Changing a minibinder against a Buchnera amidase

The target is a putative N-acetylmuramoyl-L-alanine amidase from Buchnera aphidicola subsp. Baizongia pistaciae, or possibly one domain of it: MIIAIDAGHGGQDPGAIGKNKFQEKNITLSIAKKLTKLLNHTNFFKAVMIRRGNYFLSVFKRTQIAEKYHANLLISIHANSSKNRKISGVSIWVLPKNVHNTRIQKHKLNKKTKNIHKKINTKTSKFKNFYEIEYDLAKIIIQELRKVSTLNQKKPKYAKFGILKFSQFPSILVETGFISNPIEEQHLNKKFYQNLISKSISIALKKYFLKRIKQYN

The starting design is a three-helix minibinder of 66 residues: MELLLAFLLGLRPEGFAGDPKAMQIMREMKEAAQEFAKKYPDENDPAYDREFRKLMKTVQRLLARL

Folding the sequences together gives this model.
């Protein structure tokens, strides 16, 4: 299982900047590195980083890099911002169901995944989009993250983010907290909190696949 | 690995239903996963990752028989 880890922003794009001048691009890279290390330690997941340093990548380039690595799943790491500096908590974002149908029609799977999809699609056509996978995974990630952080919302949120919209594989976006909130800004910059978030996502991935095996009929 | 990925993504070929070999293999995978979940309920157990990896190898081996 190849998982692309997308550290949001980078280089000339700092992302959001907190009151204490911590930059989203550095927080996302630190969390992505820790998550990548945890997943690779399992020897079942193979995590690949889209960016490994402080440089800019367009959304299009990020999706191309993930395709080059033959990613089966993408996890984008961000930190949120609001004009209301009291807003807090983690959230998980997925593509709306209706946009999924358009994505599948416009973009082809990579050669390896395309071959599996062709064989299965002739006989099981009702599984044409990734919405059910993304939503179920996002729910399990929320369940793990609520053990270690405040939730912004109890359910997955929907957005047409470019990294979700243009990906050719199941993709989710994790907002790890609000950098605009001074308390959460401090937590987001601490190694201890970054480890807790990364571990929760790693556990959630294992639990998701365990659930799929246990519930297969 | 391709079949494992399709299975975990909820994609399966038609013809699995009613095939005795395929149905037996699916039962064996389900039982192995249930046994793992019963024996290692705590994801913070130091053995959890090791035993999860063993389970995934067992699932891969069972799927290779199809």
């Amino acid at each position: 299982m190849i998982i692309a880890i997308d550290a949001g922003h980078g280089g000339q794009d700092p992302g959001a900047i907190g009151k204490n001048k911590f930059q989203e691009k550095n927080i996302t890279l630190s969390i992505a590195k820790k998550l990548t290390k945890l997943l690779n330690h399992t020897n079942f997941f193979k995590a690949v980083m889209i960016r490994r340093g402080n440089y800019f990548l367009s959304v299009f380039k990020r999706t191309q890099i993930a395709e080059k690595y033959h990613a089966n799943l993408l996890i984008s790491i961000h930190a949120n911002s609001s004009k209301n500096r009291k807003i807090s908590g983690v959230s998980i974002w997925v593509l709306p169901k209706n946009v999924h149908n358009t994505r599948i029609q416009k973009h082809k799977l990579n050669k390896k995944t395309k071959n599996i999809h062709k064989k299965i699609n002739t006989k099981t056509s009702k599984f044409k989009n990734f919405y059910e996978i993304e939503y179920d995974l996002a729910k399990i990630i929320i369940q793990e993250l609520r053990k270690v952080s405040t939730l912004n919302q109890k359910k997955p949120k929907y957005a047409k983010f470019g990294i979700l919209k243009f990906s050719q594989f199941p993709s989710i976006l994790v907002e790890t907290g609000f950098i605009s909130n001074p308390i959460e800004e401090q937590h987001l910059n601490k190694k201890f909190y970054q480890n807790l978030i990364s571990k929760s996502i790693s556990i959630a991935l294992k639990k998701y696949f365990l659930k799929r095996i246990k519930q297969y009929n | 690995m391709e079949l494992l990925l399709a299975f975990l993504l909820g994609l399966r070929p038609e013809g699995f239903a009613g095939d005795p070999k395929a149905m037996q293999i699916m039962r064996e995978m389900k039982e192995a996963a249930q046994e793992f979940a019963k024996k290692y309920p705590d994801e913070n157990d130091p053995a959890y990752d090791r035993e999860f990896r063993k389970l995934m190898k067992t699932v891969q081996r069972l799927l290779a028989r199809l």

The site mixes hydrophobic target residues, including Phe44, Phe209, Leu210 and Ile213, with lysines such as Lys199, Lys206 and Lys207. All three binder helices touch it. Nothing here is measured: the structures are computed, and each effect on binding is a judgment of the modelled interface. Every mutant is built from and compared with the best design so far, the incumbent.

What happens with Phe7 to Leu, Glu14 to Tyr and Phe36 to Leu? The combination is predicted to be harmful and is dropped. Leu7 keeps the target's Tyr216 but loses its Ile213, Tyr14 lets go of target Lys123, and Leu36 still meets target Leu210. Thinner packing may be the cost.

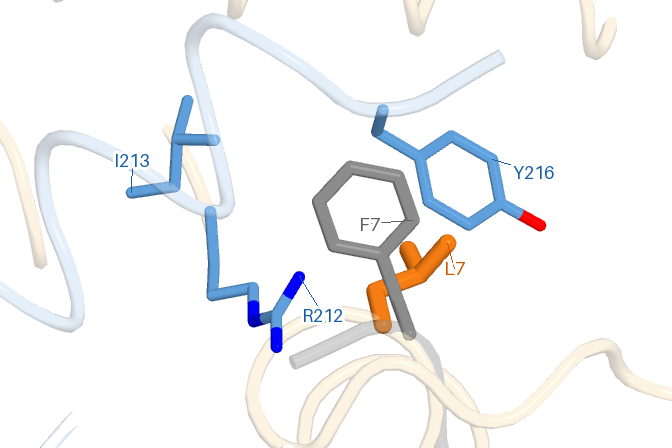
Phe7 to Leu, with the old side chain gray, the new one orange, and target Arg212, Ile213 and Tyr216 blue. Throughout, dashed lines are the polar contacts of just the one model drawn; the description keeps to bonds found in a majority of the models.

How about Leu8 to Trp with Arg12 to His? Predicted affinity is about the same, so the incumbent stays. The bulky tryptophan trades the target's Phe44 and Ile213 for a patch including Leu73, Ile133 and Tyr208, while His12 finds new hydrogen bond partners. The gains and losses seem to cancel.

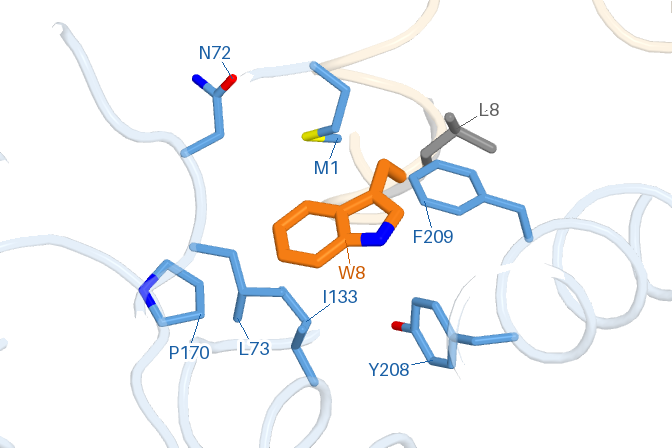
Leu8 to Trp, with target Leu73, Ile133, Tyr208 and Phe209.

What do Arg12 to Gln and Asn44 to Asp do? They bring a slight predicted loss and are set aside. Asp44 turns a hydrogen bond with target Lys199 into a salt bridge, and Gln12 still bonds to target Asn217. However, the binder shifts and its Phe7 leaves target Tyr216, perhaps offsetting the new charge pair.

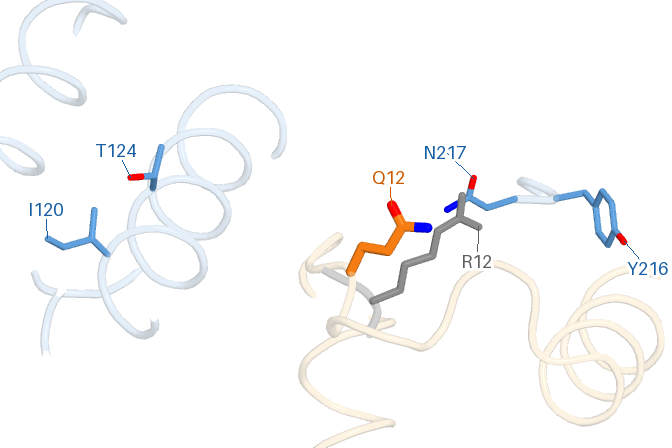
Arg12 to Gln, with target Tyr216 and Asn217.

And Leu11 to Ile, Lys30 to Glu and Asn44 to Trp? Predicted affinity decreases sharply, and the incumbent stands. The old residues touch the target's Phe127, Lys214 and Lys199, respectively. The mutant cannot be placed reliably, so there are no new contacts to explain the loss.

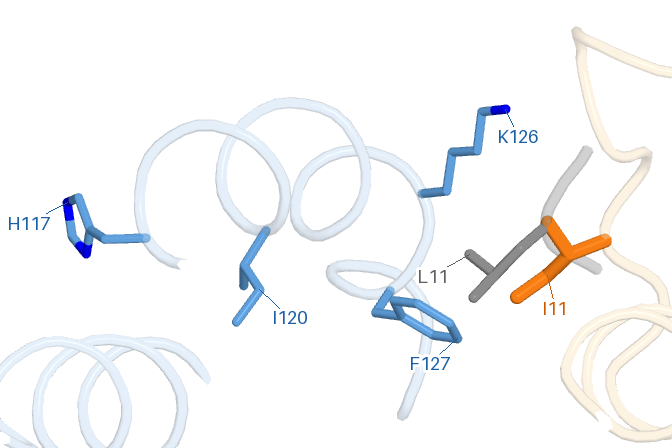
Leu11 to Ile, with target Ile120 and Phe127.

What comes of Leu3 to Trp, Phe7 to Gln and Leu63 to Val? They are expected to help slightly, making this the new incumbent. None of the new residues holds a steady contact, and position 7 gives up target Ile213 and Tyr216. The benefit may be indirect: the binder repositions, pairing its Asp49 with target Lys199 and its Gln60 with the backbone of target Asn43.

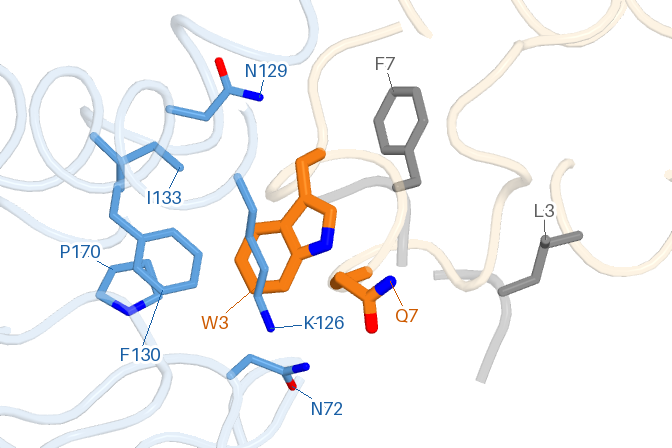
Phe7 to Gln and Leu3 to Trp, with the old binder overlaid on the new pose near target Asn129, Phe130 and Ile133.

How do Lys30 to Phe, Ala33 to Met and Phe52 to Glu fare? The predicted loss is large, and they are discarded. No trustworthy pose emerges. In the incumbent, Phe52 rests against target Lys206 and Leu210, and Ala33 against target Ile213, so buried charge and crowding are both possible causes.

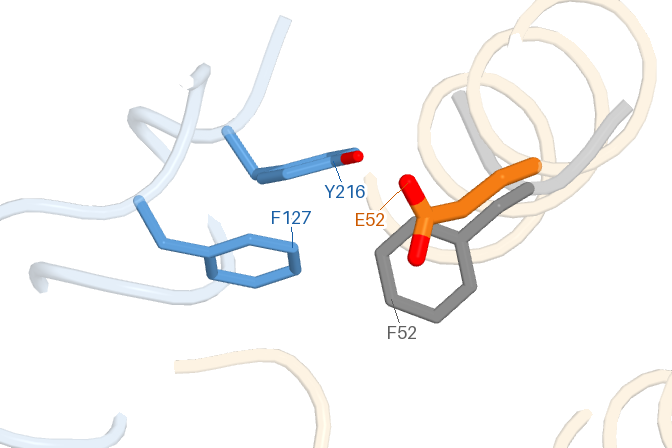
Phe52 to Glu, with the old binder overlaid on the new pose near target Phe127 and Tyr216.

What about Glu43 to Pro alone? It is predicted to be slightly helpful and is kept. This loop residue loses salt bridges to target Lys147 and Lys207 but still lies against target Ile203 and Lys207. Proline removes a negative charge near the target's Glu144 and may stiffen the loop, either of which could repay the loss.

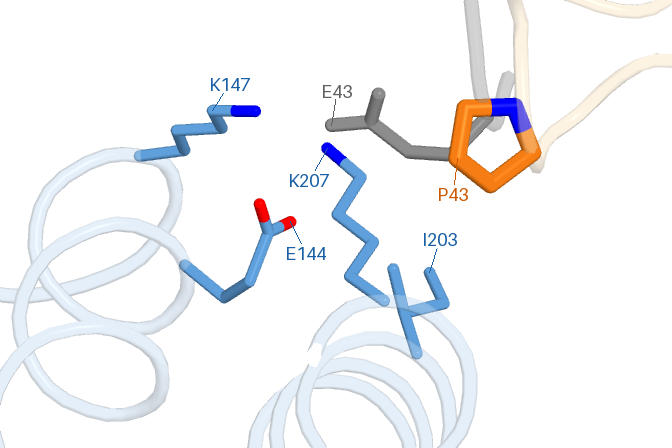
Glu43 to Pro, with target Glu144, Lys147, Ile203 and Lys207.

What follows from Gln34 to Glu with Met56 to Gly? Predicted affinity increases, and both carry forward. Position 34 touches target Lys214 either way. Where methionine leans on target Phe44, glycine only grazes it. The binder's Phe52 now reaches that ring, and its Arg53 and Lys57 meet target Asn43, suggesting that the third helix can settle closer.

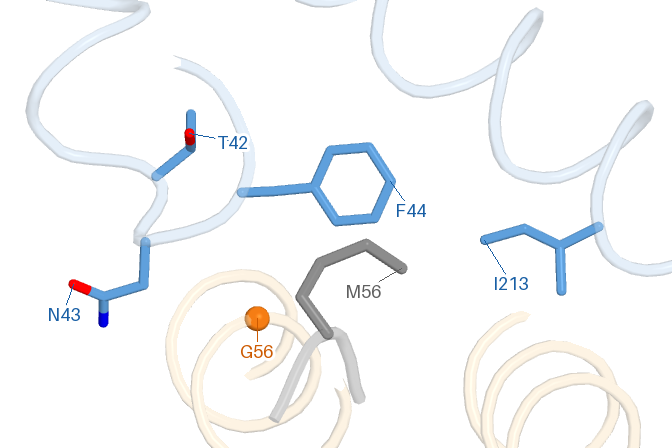
Met56 to Gly, with target Thr42, Asn43 and Phe44.

Where do Lys30 to Arg, Pro43 to Glu and Gly56 to Ile lead? They are expected to hurt, though with some doubt, and are not kept. Glu43 regains its salt bridge to target Lys207, but Arg30 lacks the lysine's bond to the backbone of target Lys214. Ile56 puts bulk against target Phe44, and in the shifted pose the binder's Asp49 loses target Lys199.

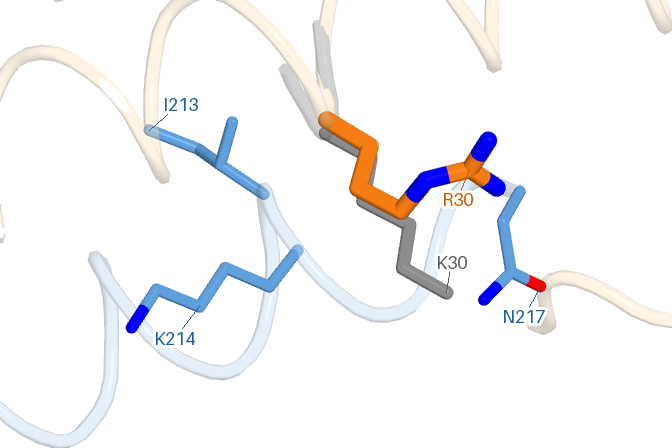
Lys30 to Arg, with the old binder overlaid on the new pose near target Lys214 and Asn217.

What is the effect of Glu2 to Asp, Leu5 to Tyr and Met29 to Ile? A slight predicted gain makes this mutant the incumbent. Tyr5 adds hydrogen bonds to the backbone of target Met1 and Phe44, Ile29 sits more fully against target Ile213, and Asp2 just brushes target Ile2. The credit cannot be divided from this comparison.

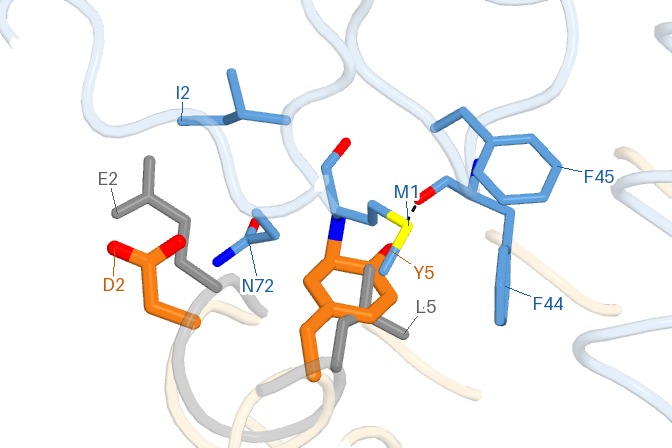
Leu5 to Tyr and Glu2 to Asp, with target Met1, Ile2 and Phe44.

How does Leu9 to Pro turn out? It is expected to reduce affinity, so leucine stays. Leu9 nestles among the target's Met1, Ile133 and Phe209, whereas proline makes no lasting contact and the binder moves. Proline likely both vacates a hydrophobic patch and distorts the end of the first helix.

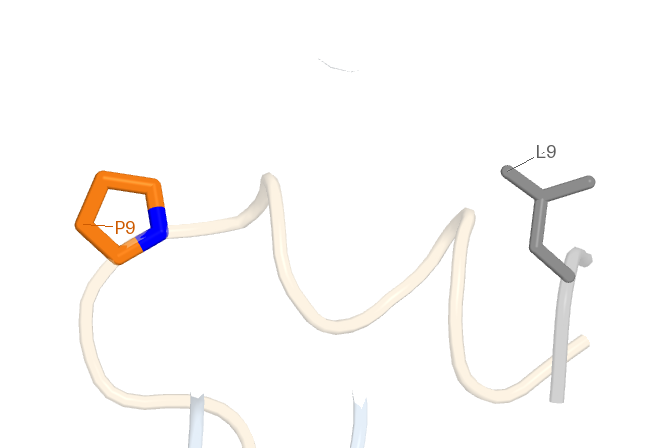
Leu9 to Pro, with the old binder overlaid on the new pose and no target residue near enough to draw.

What about Ala22 to Lys, Met26 to Ile and Ala37 to Val? They are predicted to be harmless but no improvement, and are left behind. Lys22 finds no partner, Ile26 keeps target Tyr216, and Val37 picks up target Leu210. The binder's Tyr5 loses its hydrogen bonds, which may balance the added packing.

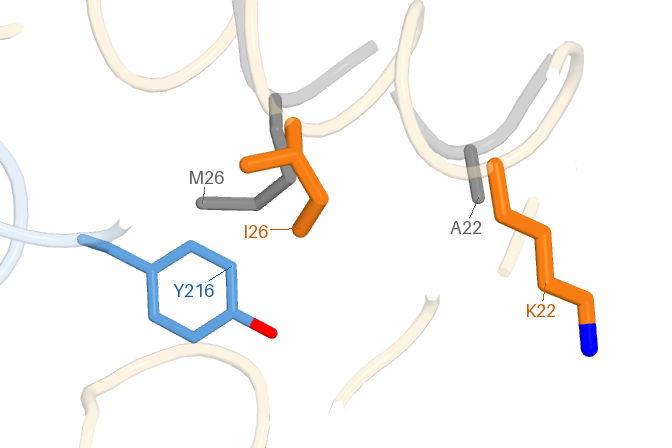
Met26 to Ile and Ala22 to Lys, with target Tyr216.

And Ala37 to Val by itself? Predicted affinity is essentially unchanged, and the incumbent remains. Valine again reaches target Leu210, which alanine does not. The binder's Phe36 and Phe52 already cover that leucine, so more contact may add little.

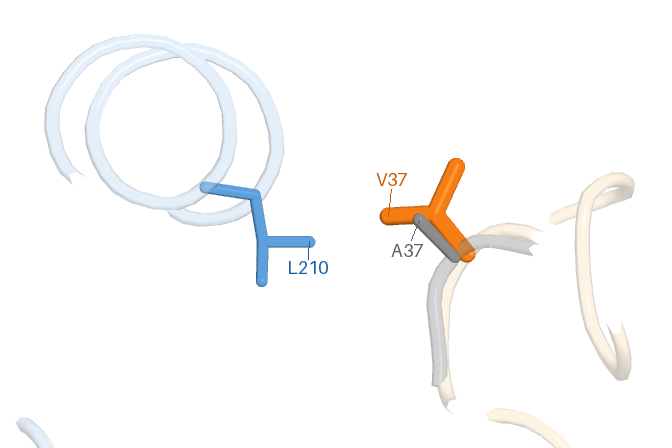
Ala37 to Val, with target Leu210.

What does reverting Tyr5 to Leu do? The change is predicted to be neutral, and tyrosine stays. Leucine still touches target Met1 and Phe44 but cannot make tyrosine's hydrogen bonds. Those bonds look dispensable, so tyrosine alone is unlikely to explain the earlier gain.

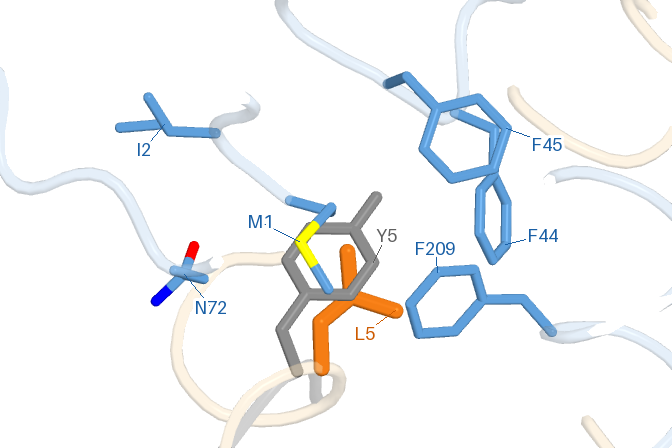
Tyr5 to Leu, with target Met1 and Phe44.

How do Gln7 to Phe and Gly10 to Ser work out? The pair is expected to hurt and is rejected. Phe7 touches target Tyr216 without glutamine's hydrogen bond, while Ser10 gains bonds to target Asn129 and Arg212. These contacts do not clearly explain the result, though the loop may miss glycine's flexibility.

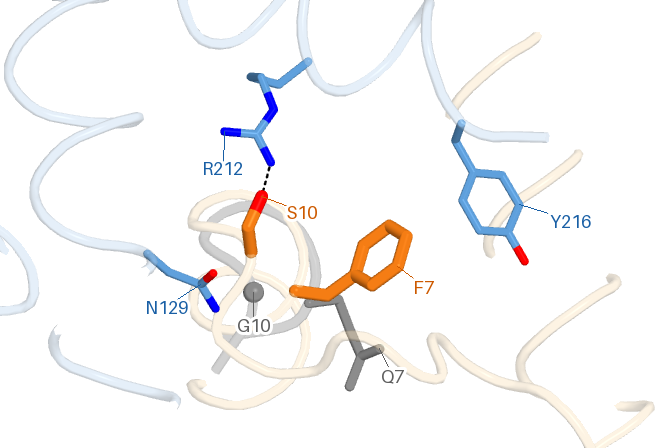
Gly10 to Ser and Gln7 to Phe, with target Asn129, Arg212 and Tyr216.

What happens with Leu8 to Asp and Leu11 to Glu? Predicted affinity decreases, and both leucines stay. Asp8 forms a salt bridge with target Arg212 but gives up target Ile213 and Tyr216. Glu11 only skims target Lys126 and loses target Phe130. A charge pair seems a poor trade for this hydrophobic packing.

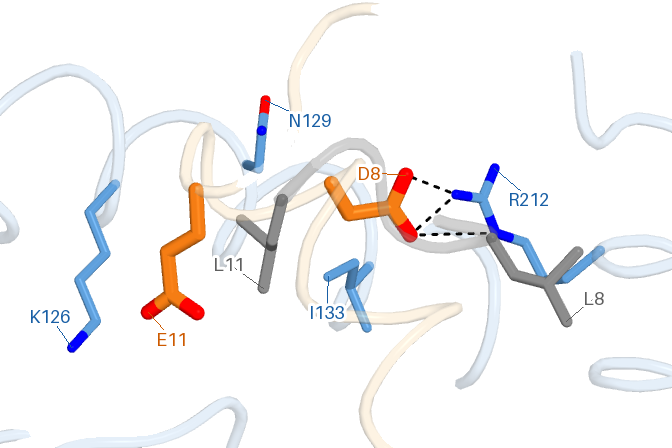
Leu8 to Asp and Leu11 to Glu, with the old binder overlaid on the new pose near target Lys126 and Arg212.

How about Leu8 to Arg, Gly15 to Asp and Lys54 to Arg? This mutant is a predicted loss and goes no further. The pose shifts, and Arg8 leaves the target's Ile213 and Tyr216 for its Met1, Asn72, Leu73 and Phe209. The other two positions stay off the interface, making Arg8 the likeliest cause, although it is not tested alone.

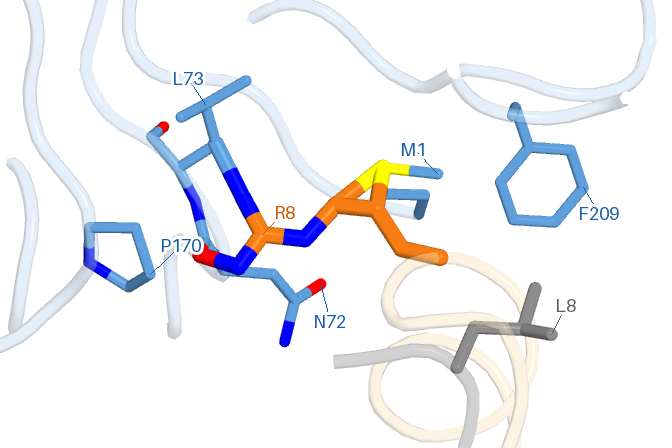
Leu8 to Arg, with the old binder overlaid on the new pose near target Met1, Asn72, Leu73 and Phe209.

What does Gly56 to Ile do on its own? It is expected to reduce affinity greatly, so glycine stays. Isoleucine presses on target Phe44, which glycine hardly reaches, and the first helix's contacts rearrange, with the binder's Tyr5 losing target Met1. A branched side chain here plausibly props the binder out of its close fit.

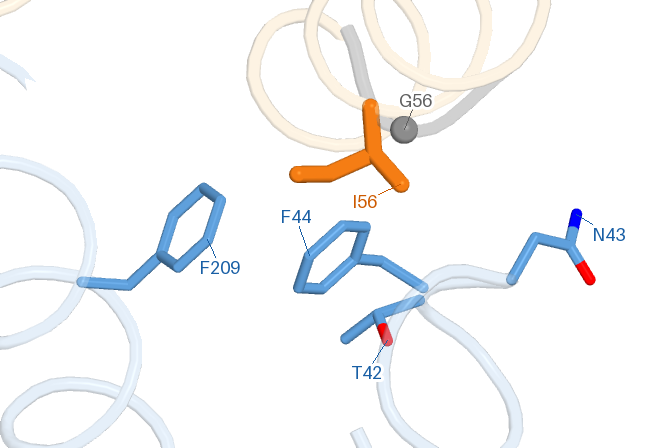
Gly56 to Ile, with target Thr42, Asn43, Phe44 and Phe209.

The best design is therefore the incumbent carrying Asp2, Trp3, Tyr5, Gln7, Ile29, Glu34, Pro43, Gly56 and Val63. Its interface is modelled with confidence, and it is predicted to bind far better than the start: MDWLYAQLLGLRPEGFAGDPKAMQIMREIKEAAEEFAKKYPDPNDPAYDREFRKLGKTVQRLVARL

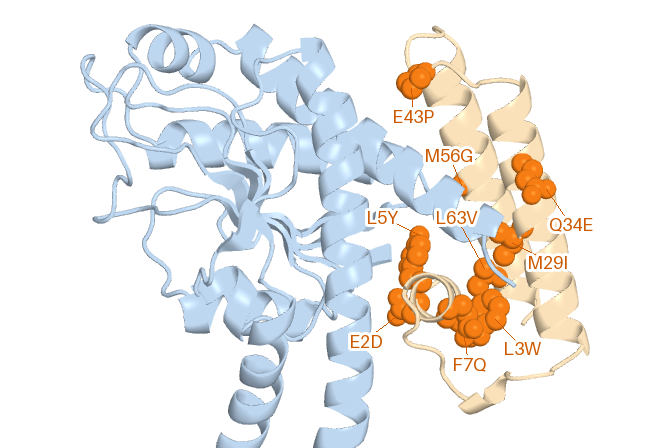
The final complex, with the target pale blue, the binder pale orange and side chains that differ from the start as orange spheres.

Against this target, the predictions favor broad hydrophobic coverage. The binder's Leu8, Ile29 and Ala33 cover target Ile213, its Leu9 meets target Met1, Ile133 and Phe209, and its Phe52 spans target Phe44 and Leu210. Binder position 5 accepts either tyrosine or leucine. Around this core, the favored design pairs Asp49 with target Lys199 and Lys206, bonds Gln7 to target Tyr216 and Lys30 to the backbone of target Lys214, and does slightly better with proline than glutamate at its own position 43.

The predictions also favor leaving room at binder position 56, where glycine appears to let the third helix lie against the target's loop from Asn43 to Phe44. The clearest things to avoid are isoleucine there and proline at position 9. Charged residues at binder positions 8, 11 and 52, and replacements for Lys30, also look unfavorable, though that evidence comes only from combined changes.